Nanobody designs against a Cellvibrio acetyltransferase

The target was a GNAT family N-acetyltransferase from an unclassified Cellvibrio, possibly a single domain of it: MKIRTASLSELLILHNQIDELSPIANSDYFAERIGDKIYLALVAEIEGVLVGYKLGYWLTESIFYSWLGGVHPTHRKKGIAKQLLLEQERQVFEAGGTEVRVKSMNQFRSMLLLLIAQEYEITGTEMMQGQDIKILFSKHFNKKERANPLIRESTHEIT

The starting nanobody, numbered sequentially along its chain, was: QVQLVESGGGLVQAGGSLRLSCAASGIISNVQEMGWYRQAPGKERELVAGIFIGNGNTYYADSVKGRFTISRDNAKNTVYLQMNSLKPEDTAVYYCAADRDLDFWWDYWGQGTQVTVSS

Folding the sequences together gives this model.
């Protein structure tokens, strides 16, 4: 498996193959939504076939927003989403980033589990129409890490 | 809270025109994007057009490019959909939507307005 930067047109093709994501008519949507912001577009490729993508952009010189991503239905549960996230974090850190922000929702359970496992912290929620919420996550690269013993010692504690 | 109210739907002959309006009210200062979706009976809701509030840039579904125009009135916080050269396949309930923070998910939806195009 190879992870590389890619064009927005490449991302669109893969985005529209992911059933959980609303289809996008053309790549102008990405360009207009990103505007003048500096962005990072990554794809995962297996034997020349695109199997996953991740797209984000800088909010400030130090804060990166991980906006969109997904894995092709036929290649899930192979760690592709994790590898895309780790590569995005690596490139954000090397570019001087100190924080990655992500939004998700309850229906994206695999993404929620991945974010928690990768030490993203829930920082809040945003209300949508009805009772739906957006779940806000953040990870700081220069933040002092908690010792893993607390996590292992509390693995069976549910509160 | 943001409230969205659509108007301007109705019955029109093929080849005709309609103009839909969507008025936004409430706490609207952080609305960054507005758009139109439509849903025909037995089909999924699909994008029609959108507009970014900050720079005024627009985008369209391929099926409506050249026939439909989205625009807005900054002073009234109202978005319009001018629908020209209407076809029977444009028959649907048209929904207005708004997004506060450019995160791909629409925060608020209107109740919808019926557009019916007869042959």
């Amino acid at each position: 498996m190879k992870i590389r930067t890619a064009s927005l047109s490449e991302l669109l093709i893969l985005h529209n193959q992911i059933d959980e994501l609303s289809p996008i008519a053309n790549s102008d949507y990405f360009a207009e939504r990103i505007g003048d912001k500096i962005y990072l577009a990554l794809v995962a490729e297996i034997e020349g076939v695109l199997v996953g993508y991740k797209l984000g952009y800088w909010l400030t010189e130090s804060i990166f927003y991980s906006w969109l991503g997904g894995v092709h239905p036929t290649h899930r549960k192979k760690g592709i989403a994790k590898q895309l996230l780790l590569e995005q974090e690596r490139q954000v850190f090397e570019a001087g980033g100190t924080e990655v922000r992500v939004k998700s929702m309850n229906q994206f359970r695999s993404m929620l589990l991945l974010l928690i496992a990768q030490e993203y912290e829930i920082t809040g929620t945003e209300m949508m129409q009805g009772q739906d919420i957006k779940i806000l996550f953040s990870k700081h690269f220069n933040k002092k890490e908690r010792a893993n013993p607390l996590i292992r010692e509390s693995t069976h504690e549910i509160t | 809270q943001v409230q969205l109210v659509e108007s301007g739907g109705g019955l029109v002959q093929a080849g005709g025109s309609l103009r839909l309006s969507c008025a936004a009210s409430g706490i609207i200062s952080n609305v960054q994007e507005m758009g139109w979706y439509r849903q025909a009976p037995g089909k999924e809701r699909e994008l029609v057009a959108g507009i970014f509030i900050g720079n005024g840039n627009t985008y369209y579904a391929d099926s409506v490019k050249g026939r439909f125009t989205i625009s807005r009135d900054n002073a009234k916080n109202t978005v319009y959909l001018q629908m020209n050269s209407l076809k029977p396949e444009d028959t649907a309930v048209y929904y207005c939507a708004a997004d506060r923070d450019l995160d791909f998910w629409w925060d608020y939806w209107g109740q919808g307005t019926q557009v019916t195009v007869s042959s």

Every structure and outcome here was predicted by a model, and none has been tested experimentally.

We begin with D107F, which replaced an acid in the binder's CDR3 with an aromatic ring. The starting design, our first reference, had no reliable pose, so Asp107 had no known partners. The mutant ranked worse. It was also unplaced, leaving no contacts to explain why.

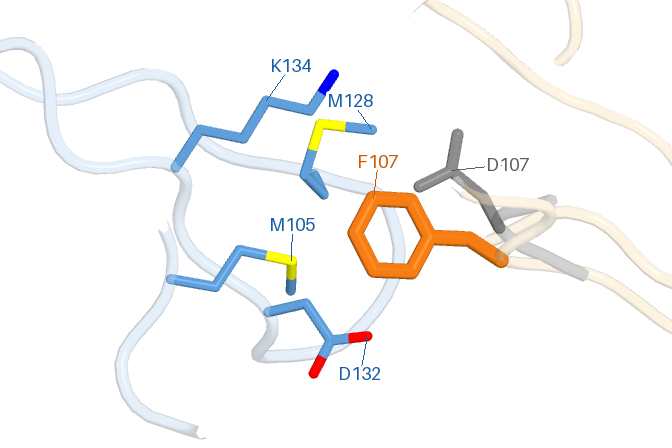
D107F near target Met105, Met128 and Lys134, with the old side chain in gray, the new one in orange and target residues in blue. The close-ups each come from a single predicted structure, whose polar contacts are dashed; the text follows the consensus of the predictions, so the two can differ.

Next, D101N and D103N turned two CDR3 acids, again without assignable contacts, into amides. This was predicted to be deleterious. No dependable pose emerged, though the lost negative charge may have mattered.

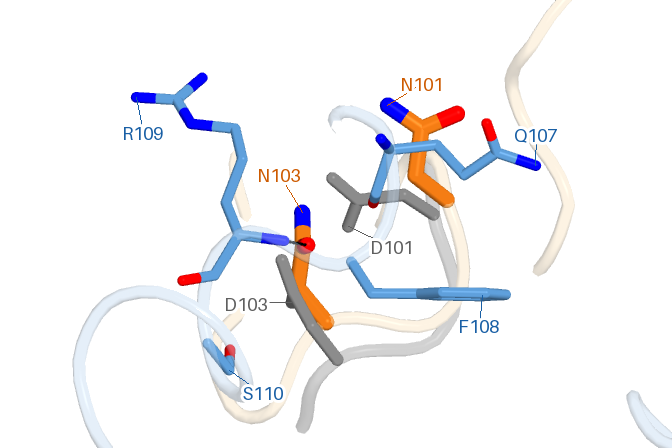
D101N and D103N near target Gln107, Phe108 and Arg109.

D99E and D103S lengthened one acid and removed another in the same unplaced loop. By the model, binding became less likely. The pose remained uncertain, and neither mutation could be blamed individually.

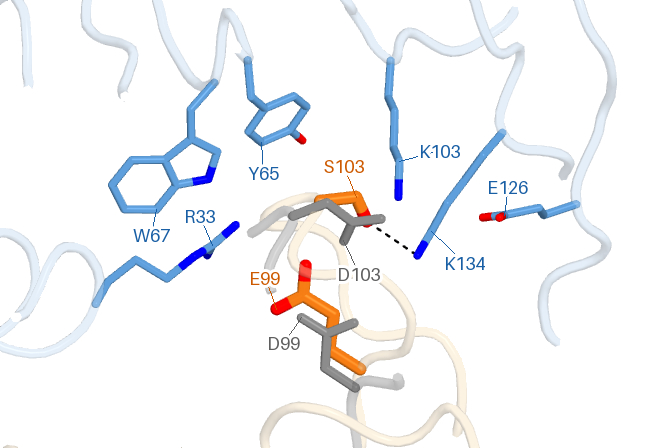
D99E and D103S with target Arg33, Trp67, Lys103 and Lys134.

In CDR2, Y59W enlarged the ring of Tyr59, whose surroundings were likewise undefined. The design ranked better and became the reference. Now there was a pose to read, with Trp59 lying against Tyr29 of a target helix. The broader indole probably offered more surface for packing.

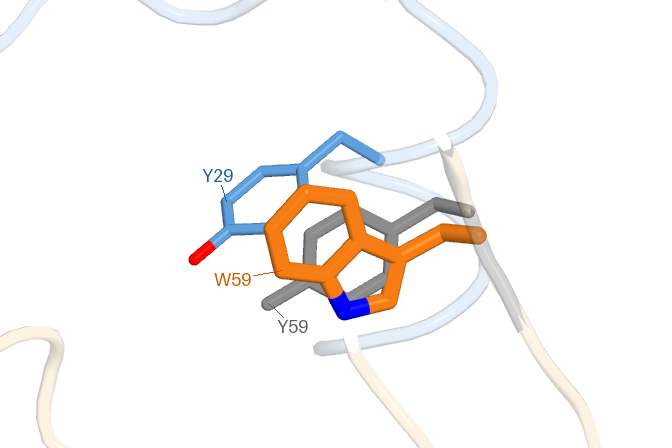
Y59W beside target Tyr29.

F52Y and Y108F added a hydroxyl in CDR2 and removed one in CDR3. Phe52 had rested on target Glu32 and Arg33, while Tyr108 only grazed target Gln129. The modelled interaction got stronger, and both mutations were carried forward. Tyr52 still packed on Glu32 and now hydrogen bonded to Arg33, while Phe108 remained peripheral. Binder Arg45 also gained packing on target Pro23 and a backbone hydrogen bond with Ile24. The added bonds may have helped, but neither mutation was tested alone.

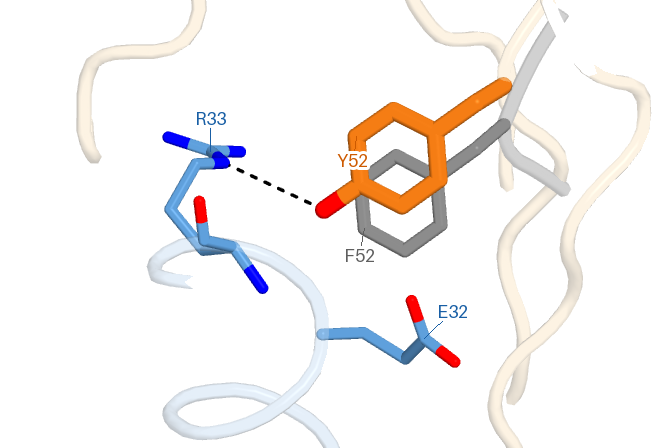
F52Y with target Glu32 and Arg33.

R100M and F104V both changed CDR3. Arg100 had hydrogen bonded to the backbone of target Met127, and Phe104 had nestled among target His15, Ser22, Pro23, Tyr29 and Leu68. The pair was expected to reduce affinity sharply. The model could no longer place the binder. Methionine cannot donate that side-chain bond and valine covers less surface, so either might have been responsible.

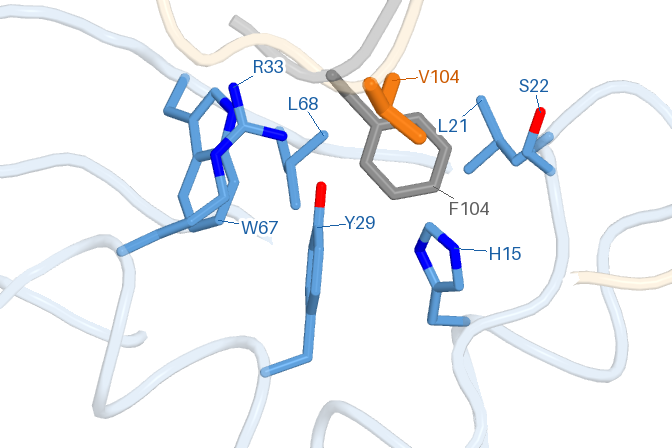
F104V among target His15, Ser22, Tyr29 and Leu68.

Q32R put a positive charge in CDR1, where Gln32 had no consistent contact with the target. It ranked far worse. The pose became unreliable, which the old contacts did not explain.

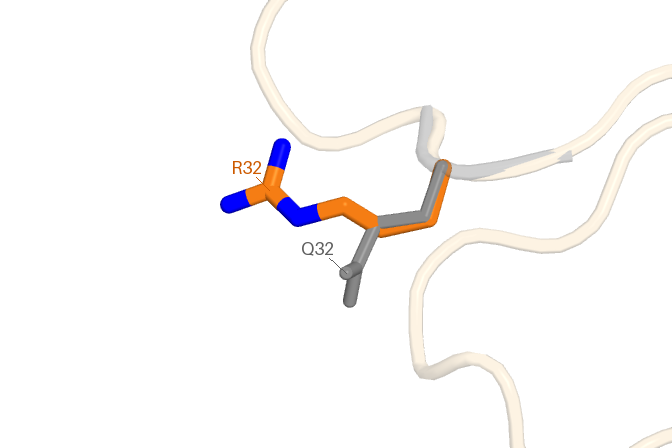
Q32R laid onto the earlier pose, with no target residue close enough to draw.

Then came Y52E, N57H and T58Y in CDR2, together with R100M. Tyr52 had engaged target Glu32 and Arg33, Asn57 and Thr58 had brushed Glu32, and Arg100 had bonded to Met127. This design was much less likely to bind, by the model, and had no trustworthy pose. Replacing a ring with an acid beside Glu32 was one plausible cost among several.

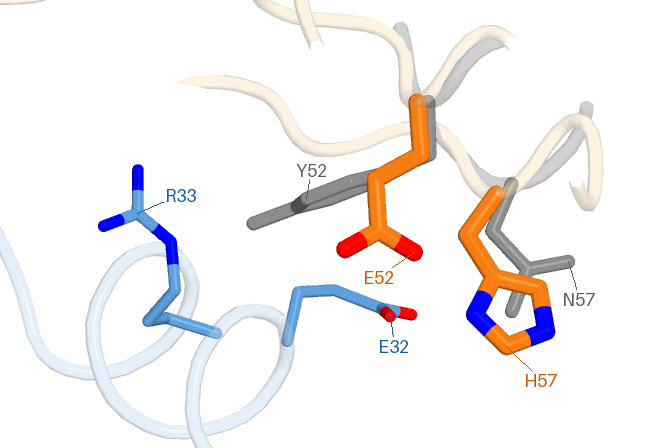
Y52E and N57H laid onto the earlier pose, near target Glu32 and Arg33.

F104L exchanged the ring lying between target His15, Tyr29 and Leu68 for a branched hydrophobic side chain. The prediction was strongly deleterious. With no clear pose left, we can only infer that this particular arrangement of the binder depended on the ring's shape.

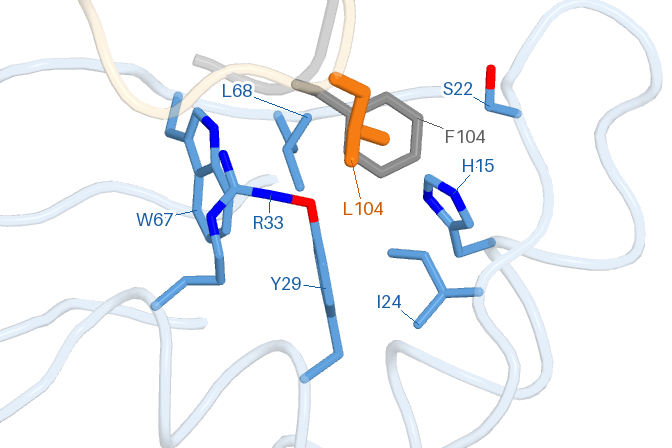
F104L with target His15, Ser22, Tyr29 and Leu68.

F104W enlarged that same ring, while N57M replaced the amide at the edge of target Glu32. The modelled interaction got much weaker. A pose survived, with Trp104 trading target Pro23 for Ile24 and Met57 skimming Glu32 and Arg33. Binder Asp62 and Lys65 gained hydrogen bonds to the target, but Arg45 lost its contacts. The bulkier ring may have nudged the binder aside, although its effect was not isolated.

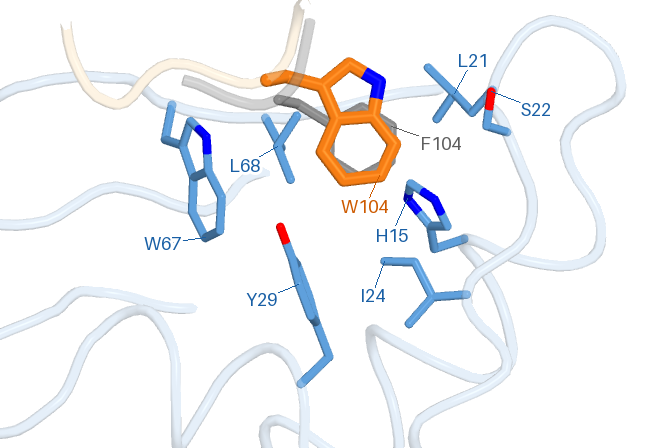
F104W with target His15, Ile24, Tyr29 and Leu68.

D101N neutralized Asp101, which had formed a salt bridge with target Lys103 while sitting near the like-charged Glu126. A large loss of affinity was predicted, and the pose was no longer defined. Since the amide is almost the same size, the charge was probably what counted, with attraction to lysine outweighing repulsion from glutamate.

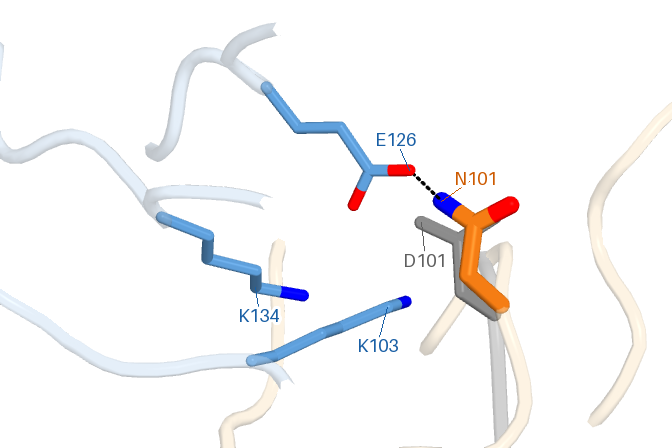
D101N with target Lys103, Glu126 and Lys134.

D101N then appeared alongside D107Y. Besides Asp101's link to Lys103, this touched Asp107's salt bridge with target Lys134 and its backbone hydrogen bond with Gln129. The design ranked far below the reference and could not be placed reliably. D101N alone had done as much, so we learn little about the tyrosine.

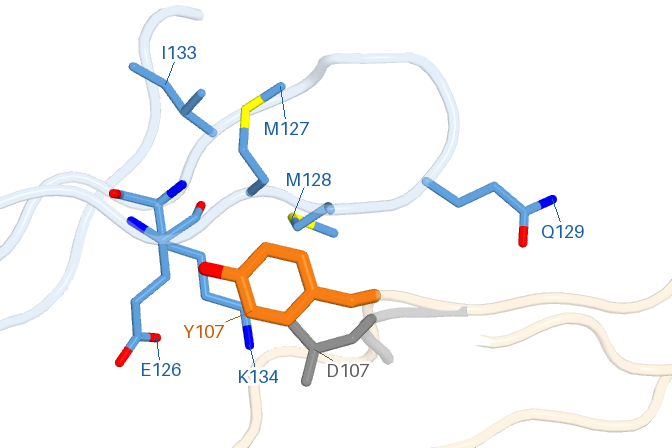
D107Y laid onto the earlier pose, near target Met128, Gln129 and Lys134.

T58D and F108L altered two residues at the rim, Thr58 lightly touching target Glu32 and Phe108 just reaching Gln129. Binding became far less likely, by the model. No credible pose remained. An acid near Glu32 might have been repelled, but such faint contacts hardly accounted for the change.

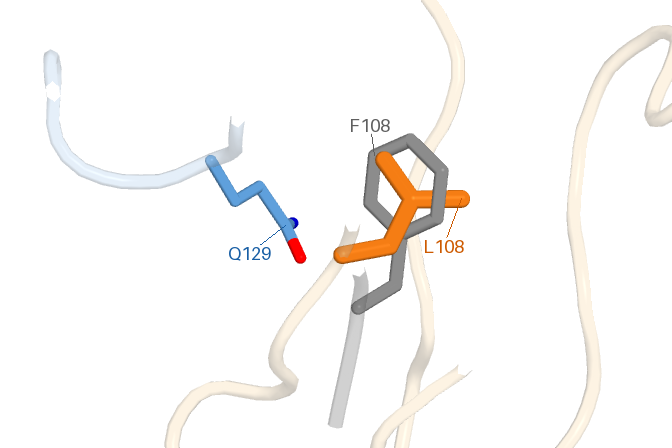
F108L beside target Gln129.

W59Y restored tyrosine where Trp59 was packing on target Asp28, Tyr29 and Glu32. It ranked worse. Tyr59 reached the same three residues, but binder Arg45 and Leu47 lost target Pro23 and Leu102 lost Arg33, while a few other contacts formed. The larger ring apparently seated the binder better, consistent with the earlier Y59W result.

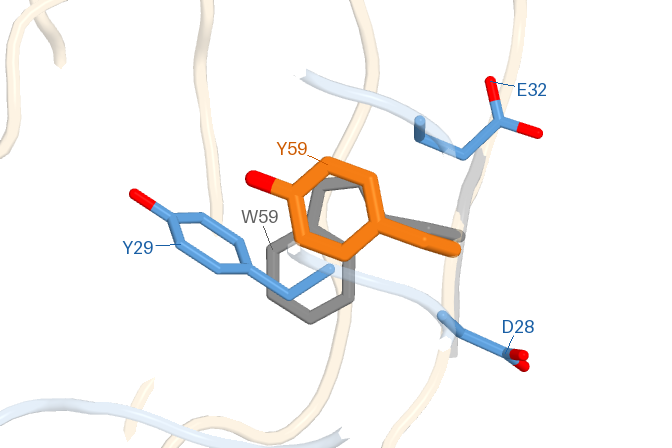
W59Y against target Asp28, Tyr29 and Glu32.

Another design combined Q32R, E33L, N55S and F104L. In the binder, Gln32 and Asn55 had lacked steady partners, Glu33 had formed a salt bridge with target Arg33, and Phe104 had occupied its site by His15 and Leu68. The combination was expected to enhance affinity and became the reference.

The pose had shifted. Binder Leu33, Leu47, Trp59 and Leu104 now gathered on target Ile24, with Leu104 also touching Tyr29, and Arg45 let go of the target. Ser55 hydrogen bonded to target Glu32, and binder Arg32 packed on target Arg33 despite their like charges. Remember that Q32R and F104L had each ranked far worse alone. The new hydrophobic cluster may have made them acceptable, but no single mutation can take the credit.

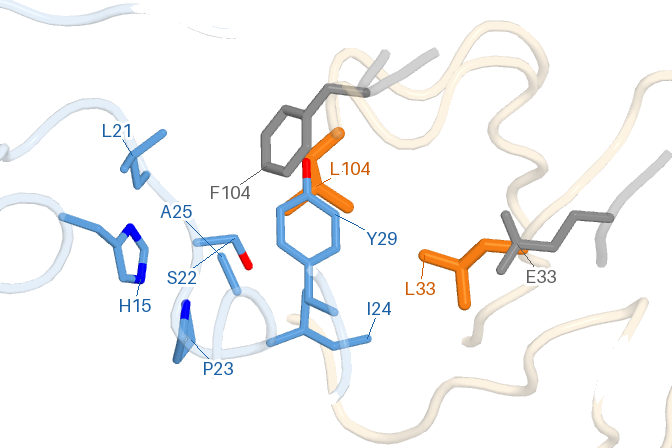
F104L and E33L with target Pro23, Ile24 and Tyr29.

On this reference, D107I replaced an aspartate that packed on target Met128, made a backbone hydrogen bond with Gln129 and paired with Lys134. The modelled interaction weakened greatly, and the pose became uncertain. Isoleucine cannot form the salt bridge, a likely cause that fits the other replacements of this acid.

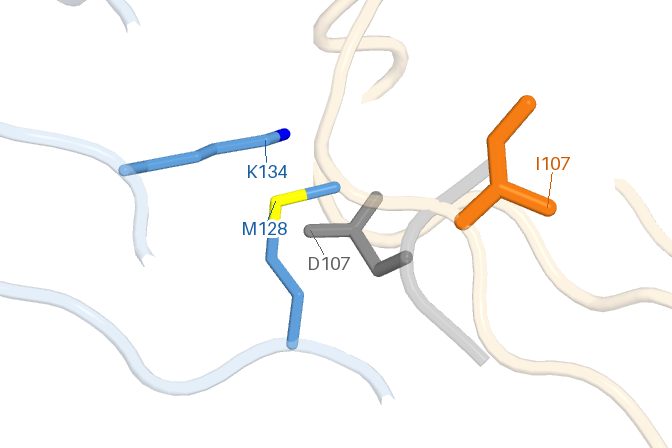
D107I laid onto the earlier pose, near target Met128 and Lys134.

L102Q and D107T changed that same aspartate along with Leu102, which had packed on target Glu32, Arg33 and Trp67 and hydrogen bonded through its backbone to Tyr29 and Trp67. The pair was predicted to be highly deleterious. The model found no convincing pose. Glutamine may suit that packing site poorly, but losing the acid could have been enough.

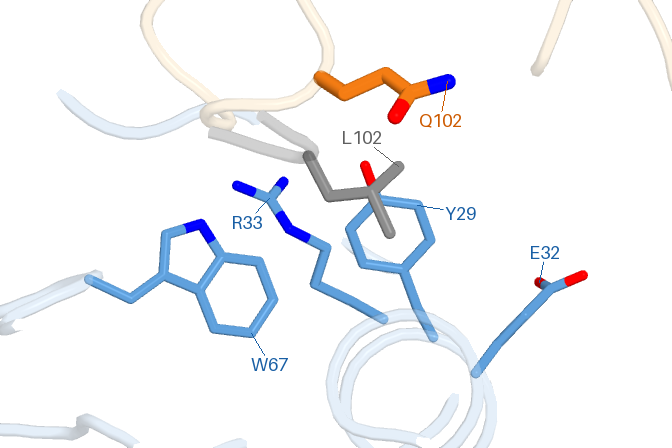
L102Q among target Tyr29, Glu32, Arg33 and Trp67.

L33M put a more flexible hydrophobic side chain where binder Leu33 met target Ile24. It was predicted to be neutral, and leucine was kept. Met33 made the same contact, suggesting that either shape could serve.

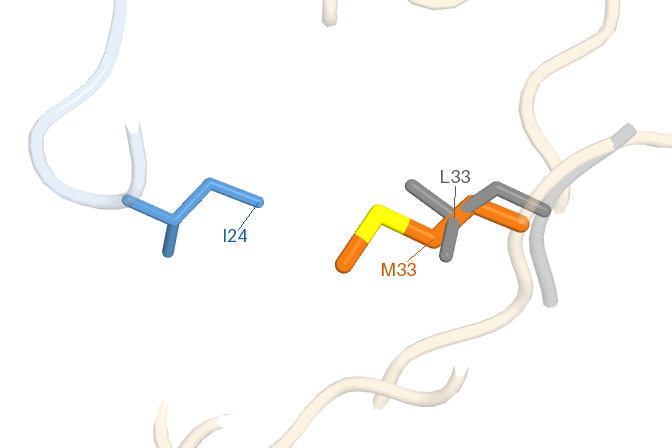
L33M beside target Ile24.

The best design therefore carried Q32R, E33L, F52Y, N55S, Y59W, F104L and Y108F: QVQLVESGGGLVQAGGSLRLSCAASGIISNVRLMGWYRQAPGKERELVAGIYIGSGNTWYADSVKGRFTISRDNAKNTVYLQMNSLKPEDTAVYYCAADRDLDLWWDFWGQGTQVTVSS

It ranked far better than the start, although its predicted interface was only moderately confident.

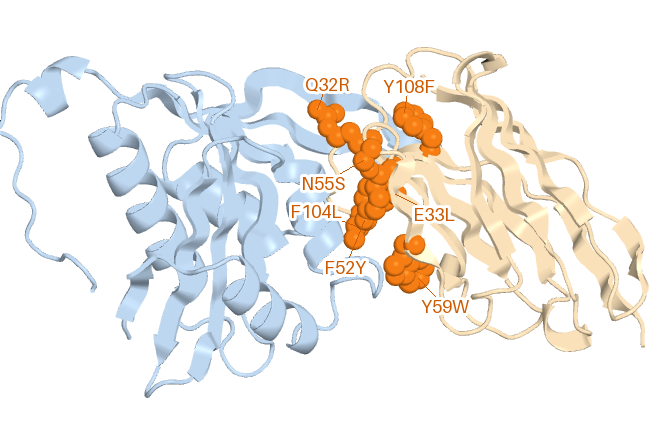
The whole final complex, with the target in pale blue, the binder in pale orange and side chains that differ from the start as orange spheres.

So what does this target want? The predictions favor acids in CDR3 facing its Lys103 and Lys134. Binder Asp101 and Asp107 had the clearest support, and Asp103 also paired with Lys134. Around them, Leu102 packed on target Trp67, Arg100 bonded to the Met127 backbone, and Trp105 lay against target Met105 and Phe108, though none of these three was varied alone.

The predictions also favor hydrophobic cover for target Ile24, with tryptophan at binder position 59, leucine or methionine at 33, and leucine at 104 in the shifted pose. At target Glu32, the best design offered the Tyr52 ring and hydrogen bonds from Ser55 and Asn57. The things to avoid, by the model, are neutralizing Asp101 or Asp107, shrinking Trp59, and introducing Arg32 or Leu104 on its own, since those two were favored only as part of a combination.